# Designing a minibinder against an Aeromonas veronii Wzy polymerase domain-containing protein

This site poses a problem of mixed chemistry. It is a mostly helical surface where valines, a leucine and a tryptophan lie among charged side chains, so a binder has to cover nonpolar patches while accommodating the charges beside them. The target is a Wzy polymerase domain-containing protein from Aeromonas veronii, and the sequence shown may be a single domain of it.

Target sequence: INPMAWLTRVEFDVNSVRLMVGLQTNNKTELEAYLEWGQAFVRHTPRANIYANMVIALNALGRTEAANAMR

Starting minibinder, 93 residues: SDDEVLIYVAALEFENRRTGEEVTVVVQAPDLDELADKAKDALREQYRADDGWELVASGMQVRRGPPDAPPPGPDEVDPTDMLALLRLLSRRA

All structures here are models, and every verdict on binding is computed from them rather than measured. Each design adds mutations to the reference, meaning the best design so far, and is compared with it. Mutations are always in the binder.

## Design 1

With aspartate 33 to arginine and glutamate 54 to methionine, predicted affinity decreases sharply. In the reference, Asp33 on the binder's first helix forms a salt bridge with target Arg18, and Glu54 on the third strand rests against target Ile1. The variant has no reliable bound model. Replacing a salt bridge with two facing positive charges is a likely cause, though the methionine may contribute.

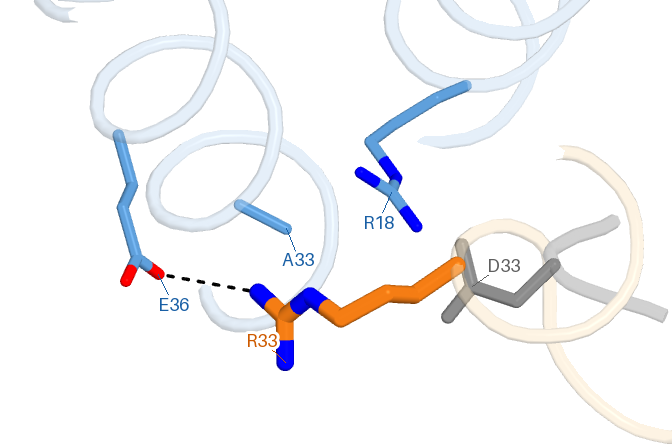
Aspartate 33 to arginine near target Arg18, Ala33 and Glu36, with the old side chain in gray, the new one in orange and target residues in blue. Here and below, any dashes link polar atoms that lie close in one sampled model; only those that persist from model to model count as bonds in the text.

## Design 2

Aspartate 33 to tyrosine, tyrosine 47 to leucine, tryptophan 53 to tyrosine and methionine 60 to tyrosine together score below the reference. Originally, Tyr47 covers target Pro3 and Trp6, Trp53 grazes Trp6, and Met60 lies across Asp13, Val14 and Val17. The new binder cannot be placed with confidence. Losing the Arg18 salt bridge, shrinking position 47 or crowding position 60 could each be responsible.

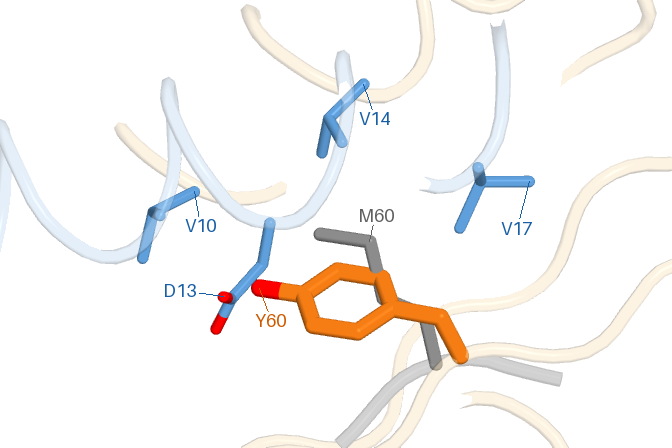
Methionine 60 to tyrosine, with target Val10, Asp13, Val14 and Val17.

## Design 3

Leucine 32 to phenylalanine with glutamate 54 to tyrosine is expected to give a much weaker binder. Leu32, on the first helix, fits against target Val14, Val17 and Arg18, while Glu54 meets Ile1. No dependable complex emerges for the variant. A rigid ring may be too bulky for the leucine's space, but its effect cannot be separated from the tyrosine's.

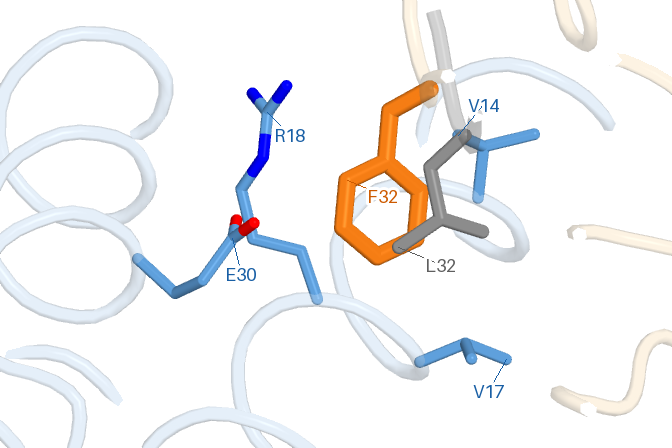
Leucine 32 to phenylalanine, with target Val14, Val17, Arg18 and Glu30.

## Design 4

Glutamate 54 to leucine and alanine 57 to leucine, both on the third strand, leave predicted affinity about the same. Leu54 keeps the contact with target Ile1, suggesting that it needs no charge. Position 57 loses a faint contact with target Arg9, and binder Met82 gains one with Val17. The starting design remains the reference.

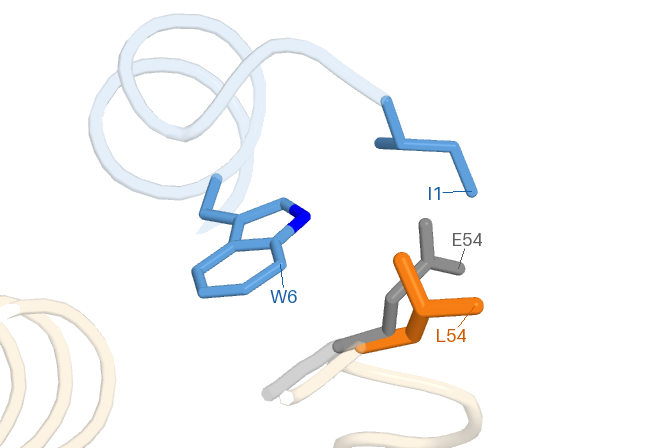
Glutamate 54 to leucine, with target Ile1 and Trp6.

## Design 5

Leucine 32 to methionine plus alanine 93 to methionine scores far below the reference. The variant's placement is uncertain. Ala93, the binder's last residue, has no lasting target contact to lose, so suspicion falls on position 32. A flexible, unbranched methionine may fill the space by target Val14, Val17 and Arg18 less well than leucine.

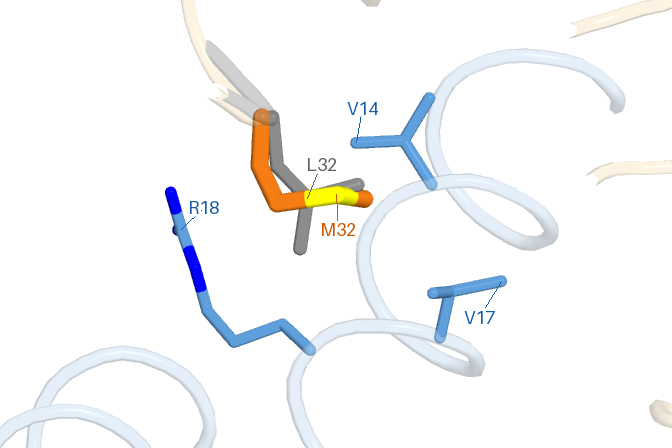
Leucine 32 to methionine, with target Val14, Val17 and Arg18.

## Design 6

On changing tyrosine 47 to tryptophan and methionine 60 to valine, predicted affinity increases. Trp47, on the first helix, still covers target Pro3 and Trp6, and Val60, on the third strand, still meets Asp13, Val14 and Val17. Binder Lys40 loses contact with Val10.

Since both positions keep their partners, any gain probably lies in fit. Tryptophan offers the target's rings a broader face, while valine is compact and suits a strand. Neither can take sole credit, and both carry forward in the new reference.

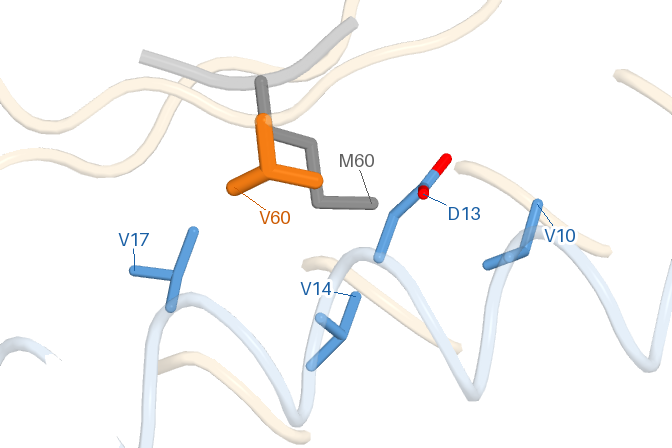
Methionine 60 to valine, with target Val10, Asp13, Val14 and Val17.

## Design 7

Tyrosine 8 to phenylalanine, leucine 35 to tryptophan, valine 56 to tryptophan and serine 90 to leucine bring a large decrease in predicted affinity. In the reference, Tyr8 on the first strand lies against target Val17, Leu35 brushes Val14, and the other two make no consistent contact. Modeling finds no convincing arrangement for the variant. The added tryptophans might disturb the binder's own packing, or the tyrosine hydroxyl might matter.

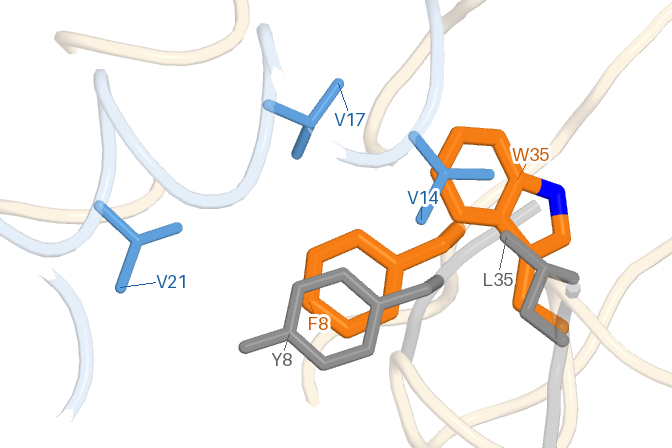
Tyrosine 8 to phenylalanine and leucine 35 to tryptophan, with target Val14, Val17 and Val21.

## Design 8

A much weaker binder is expected from tyrosine 8 to glutamine with leucine 89 to arginine. Tyr8 had covered target Val17, and Leu89 on the second helix had met Val21 and Gln24. The new complex is too uncertain to read contacts from. Both mutations put polar groups where target valines were covered, which plausibly explains the loss.

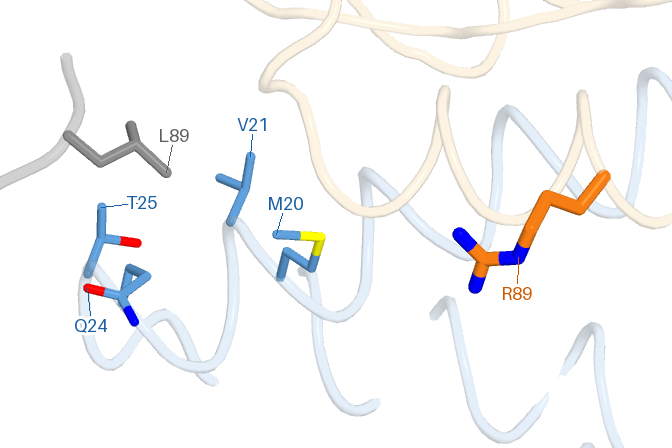
Leucine 89 to arginine, with the variant laid onto the earlier design's pose beside target Met20, Val21, Gln24 and Thr25.

## Design 9

The pair leucine 35 to isoleucine and serine 58 to glycine scores below the reference. Position 35 only skims target Val14 either way. Ser58, on the third strand, hydrogen-bonds to target Arg9 and Asp13, whereas glycine hardly reaches them. The lost bonds, and perhaps a looser strand, seem the likelier cause, even though binder Lys40 regains Val10.

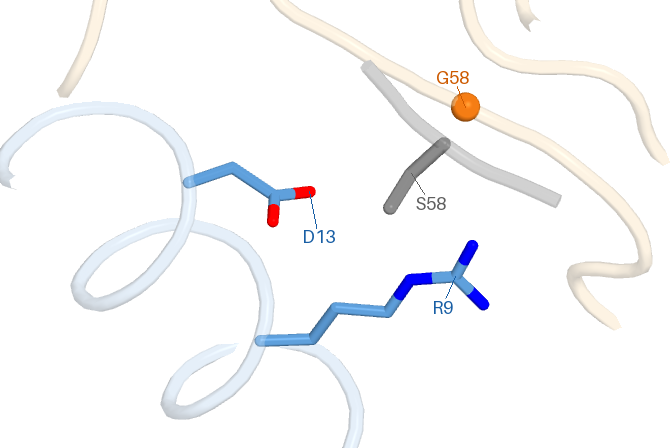
Serine 58 to glycine, with target Arg9 and Asp13.

## Design 10

Predicted affinity decreases with phenylalanine 14 to leucine and leucine 32 to methionine. Leu14, on the first strand, still meets target Trp6, but without an aromatic ring. Met32 keeps Val17 and Arg18 and loses Val14. Binder Leu43 also loses Leu7 and Val10, while Lys40 gains Val10. Thinner nonpolar coverage may explain the result, which agrees with design 5 in disfavoring methionine at 32.

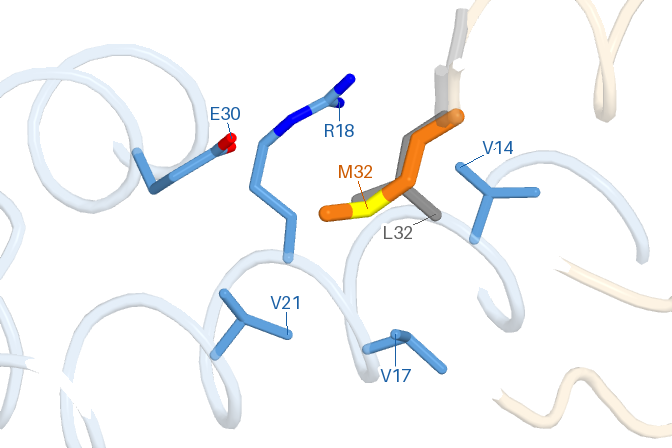
Leucine 32 to methionine, with target Val14, Val17, Arg18, Val21 and Glu30.

## Design 11

Leucine 12 to histidine with aspartate 51 to proline scores above the reference. On the first strand, His12 keeps the leucine's light contact with target Val10 and adds another with Asp13. Pro51, in a loop, gives up a marginal contact with Ile1. Along the binder's first helix, Lys40 gains Val10, and Arg44 takes over Leu7 from Leu43.

Histidine may suit the neighboring aspartate and proline may stiffen the loop, but these small contact changes do not settle the cause. This design becomes the reference.

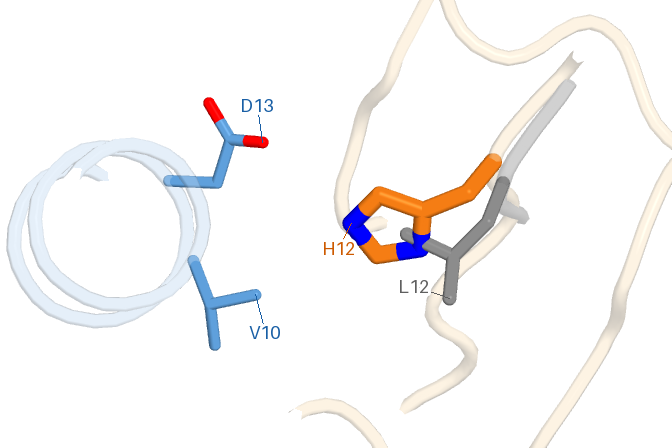
Leucine 12 to histidine, with target Val10 and Asp13.

## Design 12

Aspartate 81 to threonine and serine 90 to arginine score about level with the reference. Loop position 81 stays clear of the target, and Arg90 on the second helix loses the serine's slight contact with target Gln24. These peripheral positions appear to tolerate the changes in charge. Neither mutation is kept here.

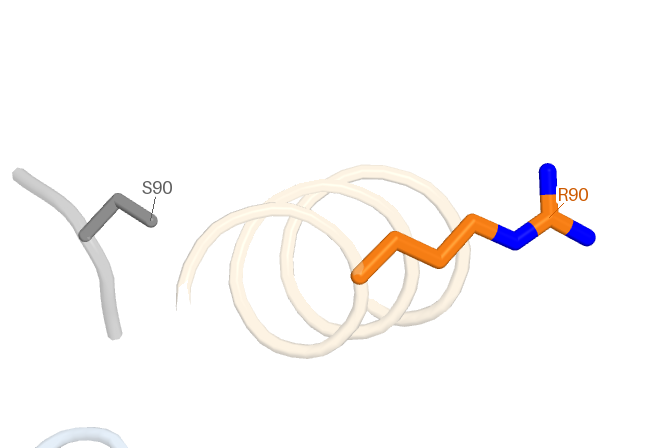
Serine 90 to arginine, with the old binder laid onto the new pose and no target residue close enough to be drawn.

## Design 13

Combining phenylalanine 14 to leucine, tryptophan 47 to aspartate, valine 60 to isoleucine and arginine 91 to glutamate is expected to make a weaker binder. Leu14 now only grazes target Trp6. Trp47 had spanned Ile1, Pro3 and Trp6, but aspartate retains only Trp6. Ile60 keeps the valine's partners, position 91 stays off the interface, and binder Leu55 gains Arg9. Removing both rings and setting a charge beside this nonpolar patch is the most plausible cost.

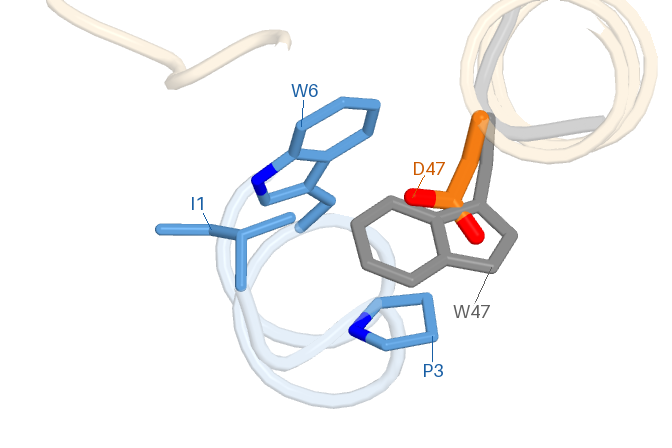
Tryptophan 47 to aspartate, with target Ile1, Pro3 and Trp6.

## Design 14

Glutamate 15 to arginine, tryptophan 53 to tyrosine, leucine 85 to isoleucine and serine 90 to arginine are expected to yield a stronger binder. Position 15 makes no regular target contact before or after. Tyr53 still brushes target Trp6 but no longer Ile1. On the second helix, Ile85 keeps Met20 and releases Val17, and Arg90 grazes Gln24 as serine did. Binder Leu43 regains Leu7, while Leu32 loses Val17.

These contacts do not explain the gain. Arg90 was already part of a neutral pair in design 12, and Tyr53 of a lower-scoring set in design 2. All four mutations enter the reference.

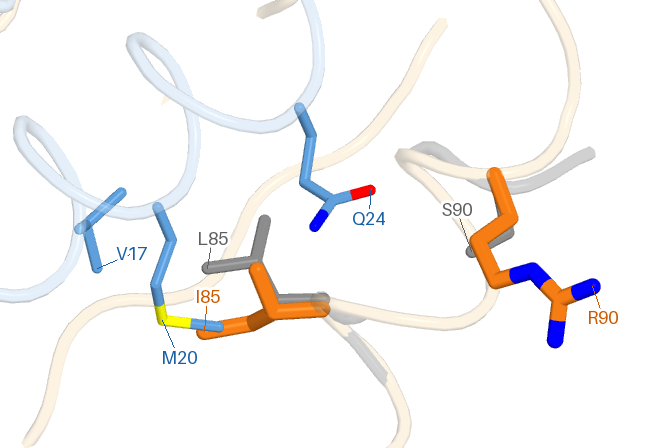
Leucine 85 to isoleucine and serine 90 to arginine, with target Val17, Met20 and Gln24.

## Design 15

Serine 58 to tryptophan with leucine 86 to phenylalanine scores far below the reference. Ser58 had rested against target Arg9 and made a backbone hydrogen bond to it, whereas tryptophan lies against Val10 and Asp13. Phe86 keeps the leucine's contact with Met20. Binder Leu32 regains Val17, but Phe14 loses Trp6, and Ala39 and Lys40 both lose Val10. The bulky ring at 58 probably pries this part of the interface apart.

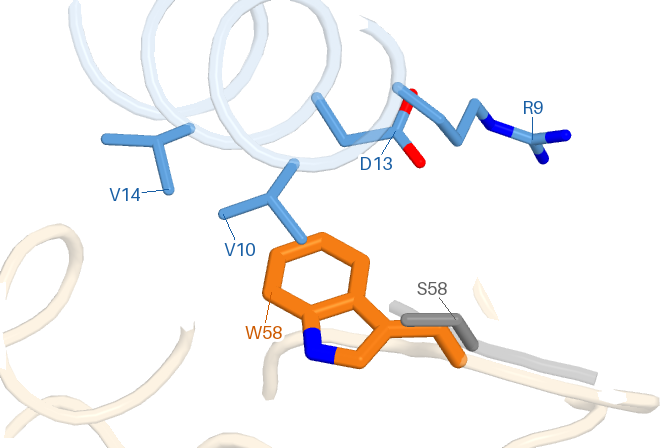
Serine 58 to tryptophan, with target Arg9, Val10, Asp13 and Val14.

## Design 16

With phenylalanine 14 to leucine and methionine 82 to arginine, predicted affinity decreases. Leu14 stays against target Trp6, but Arg82 on the second helix abandons the methionine's contact with target Met20. Binder Leu32 gains Val17, Leu55 gains Arg9, and Leu43 loses Leu7. Either the missing ring or the lost nonpolar contact could account for the drop.

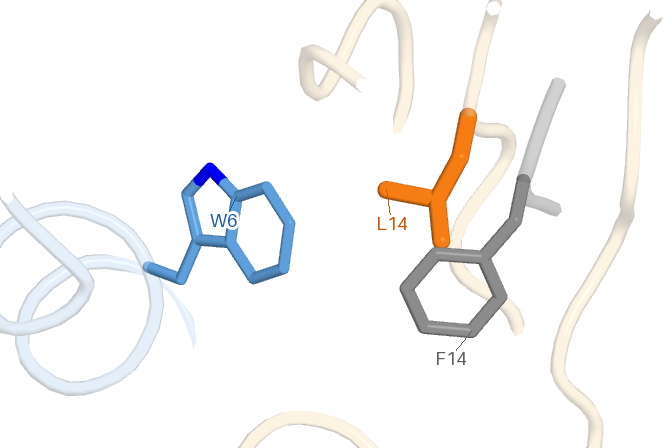
Phenylalanine 14 to leucine, with target Trp6.

## Design 17

Phenylalanine 14 to leucine with arginine 64 to leucine scores below the reference. Leu14 again meets target Trp6, and the surrounding contacts shift as in design 16. Position 64, on the third strand, stays away from the target, which points toward Leu14. That mutation is never tested alone, but every design containing it scores lower, suggesting that Trp6 prefers an aromatic partner here.

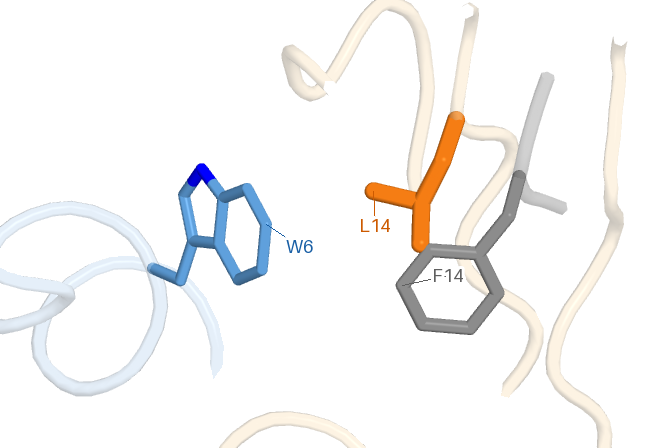
Phenylalanine 14 to leucine beside target Trp6.

## The final design

Design 14 is the best overall. It has a confidently modeled interface and is predicted to bind much more strongly than the start. It carries Trp47 and Val60 from design 6, His12 and Pro51 from design 11, and its own Arg15, Tyr53, Ile85 and Arg90.

Final sequence: SDDEVLIYVAAHEFRNRRTGEEVTVVVQAPDLDELADKAKDALREQWRADPGYELVASGVQVRRGPPDAPPPGPDEVDPTDMLAILRLLRRRA

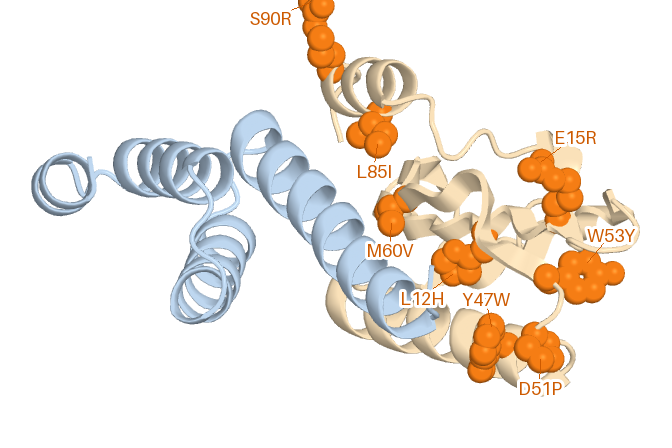
The whole final complex, with the target in pale blue, the binder in pale orange and side chains that differ from the start as orange spheres.

## What this target wants

The predictions favor aromatic cover around target Trp6, supplied by binder Phe14 and Trp47 and supported by Leu43 and Leu55. Along target Val10, Val14 and Val17, they favor the compact nonpolar side chains Ala39, Ala36, Leu32 and Val60, together with Tyr8. Binder Met82, Ile85, Leu86 and Leu89 give target Met20 a nonpolar surround, with Leu89 also covering Val21.

The favored polar contacts are salt bridges from binder Asp33 to target Arg18 and from Lys40 to Glu11, plus a hydrogen bond from the small Ser58 to Arg9.

The models argue against losing the acid at 33, removing the rings at 14 or 47, replacing Tyr8 or Leu32, putting glycine or tryptophan at 58, and introducing arginine at 82 or 89. Because every design combines mutations, these preferences for individual positions remain inferences.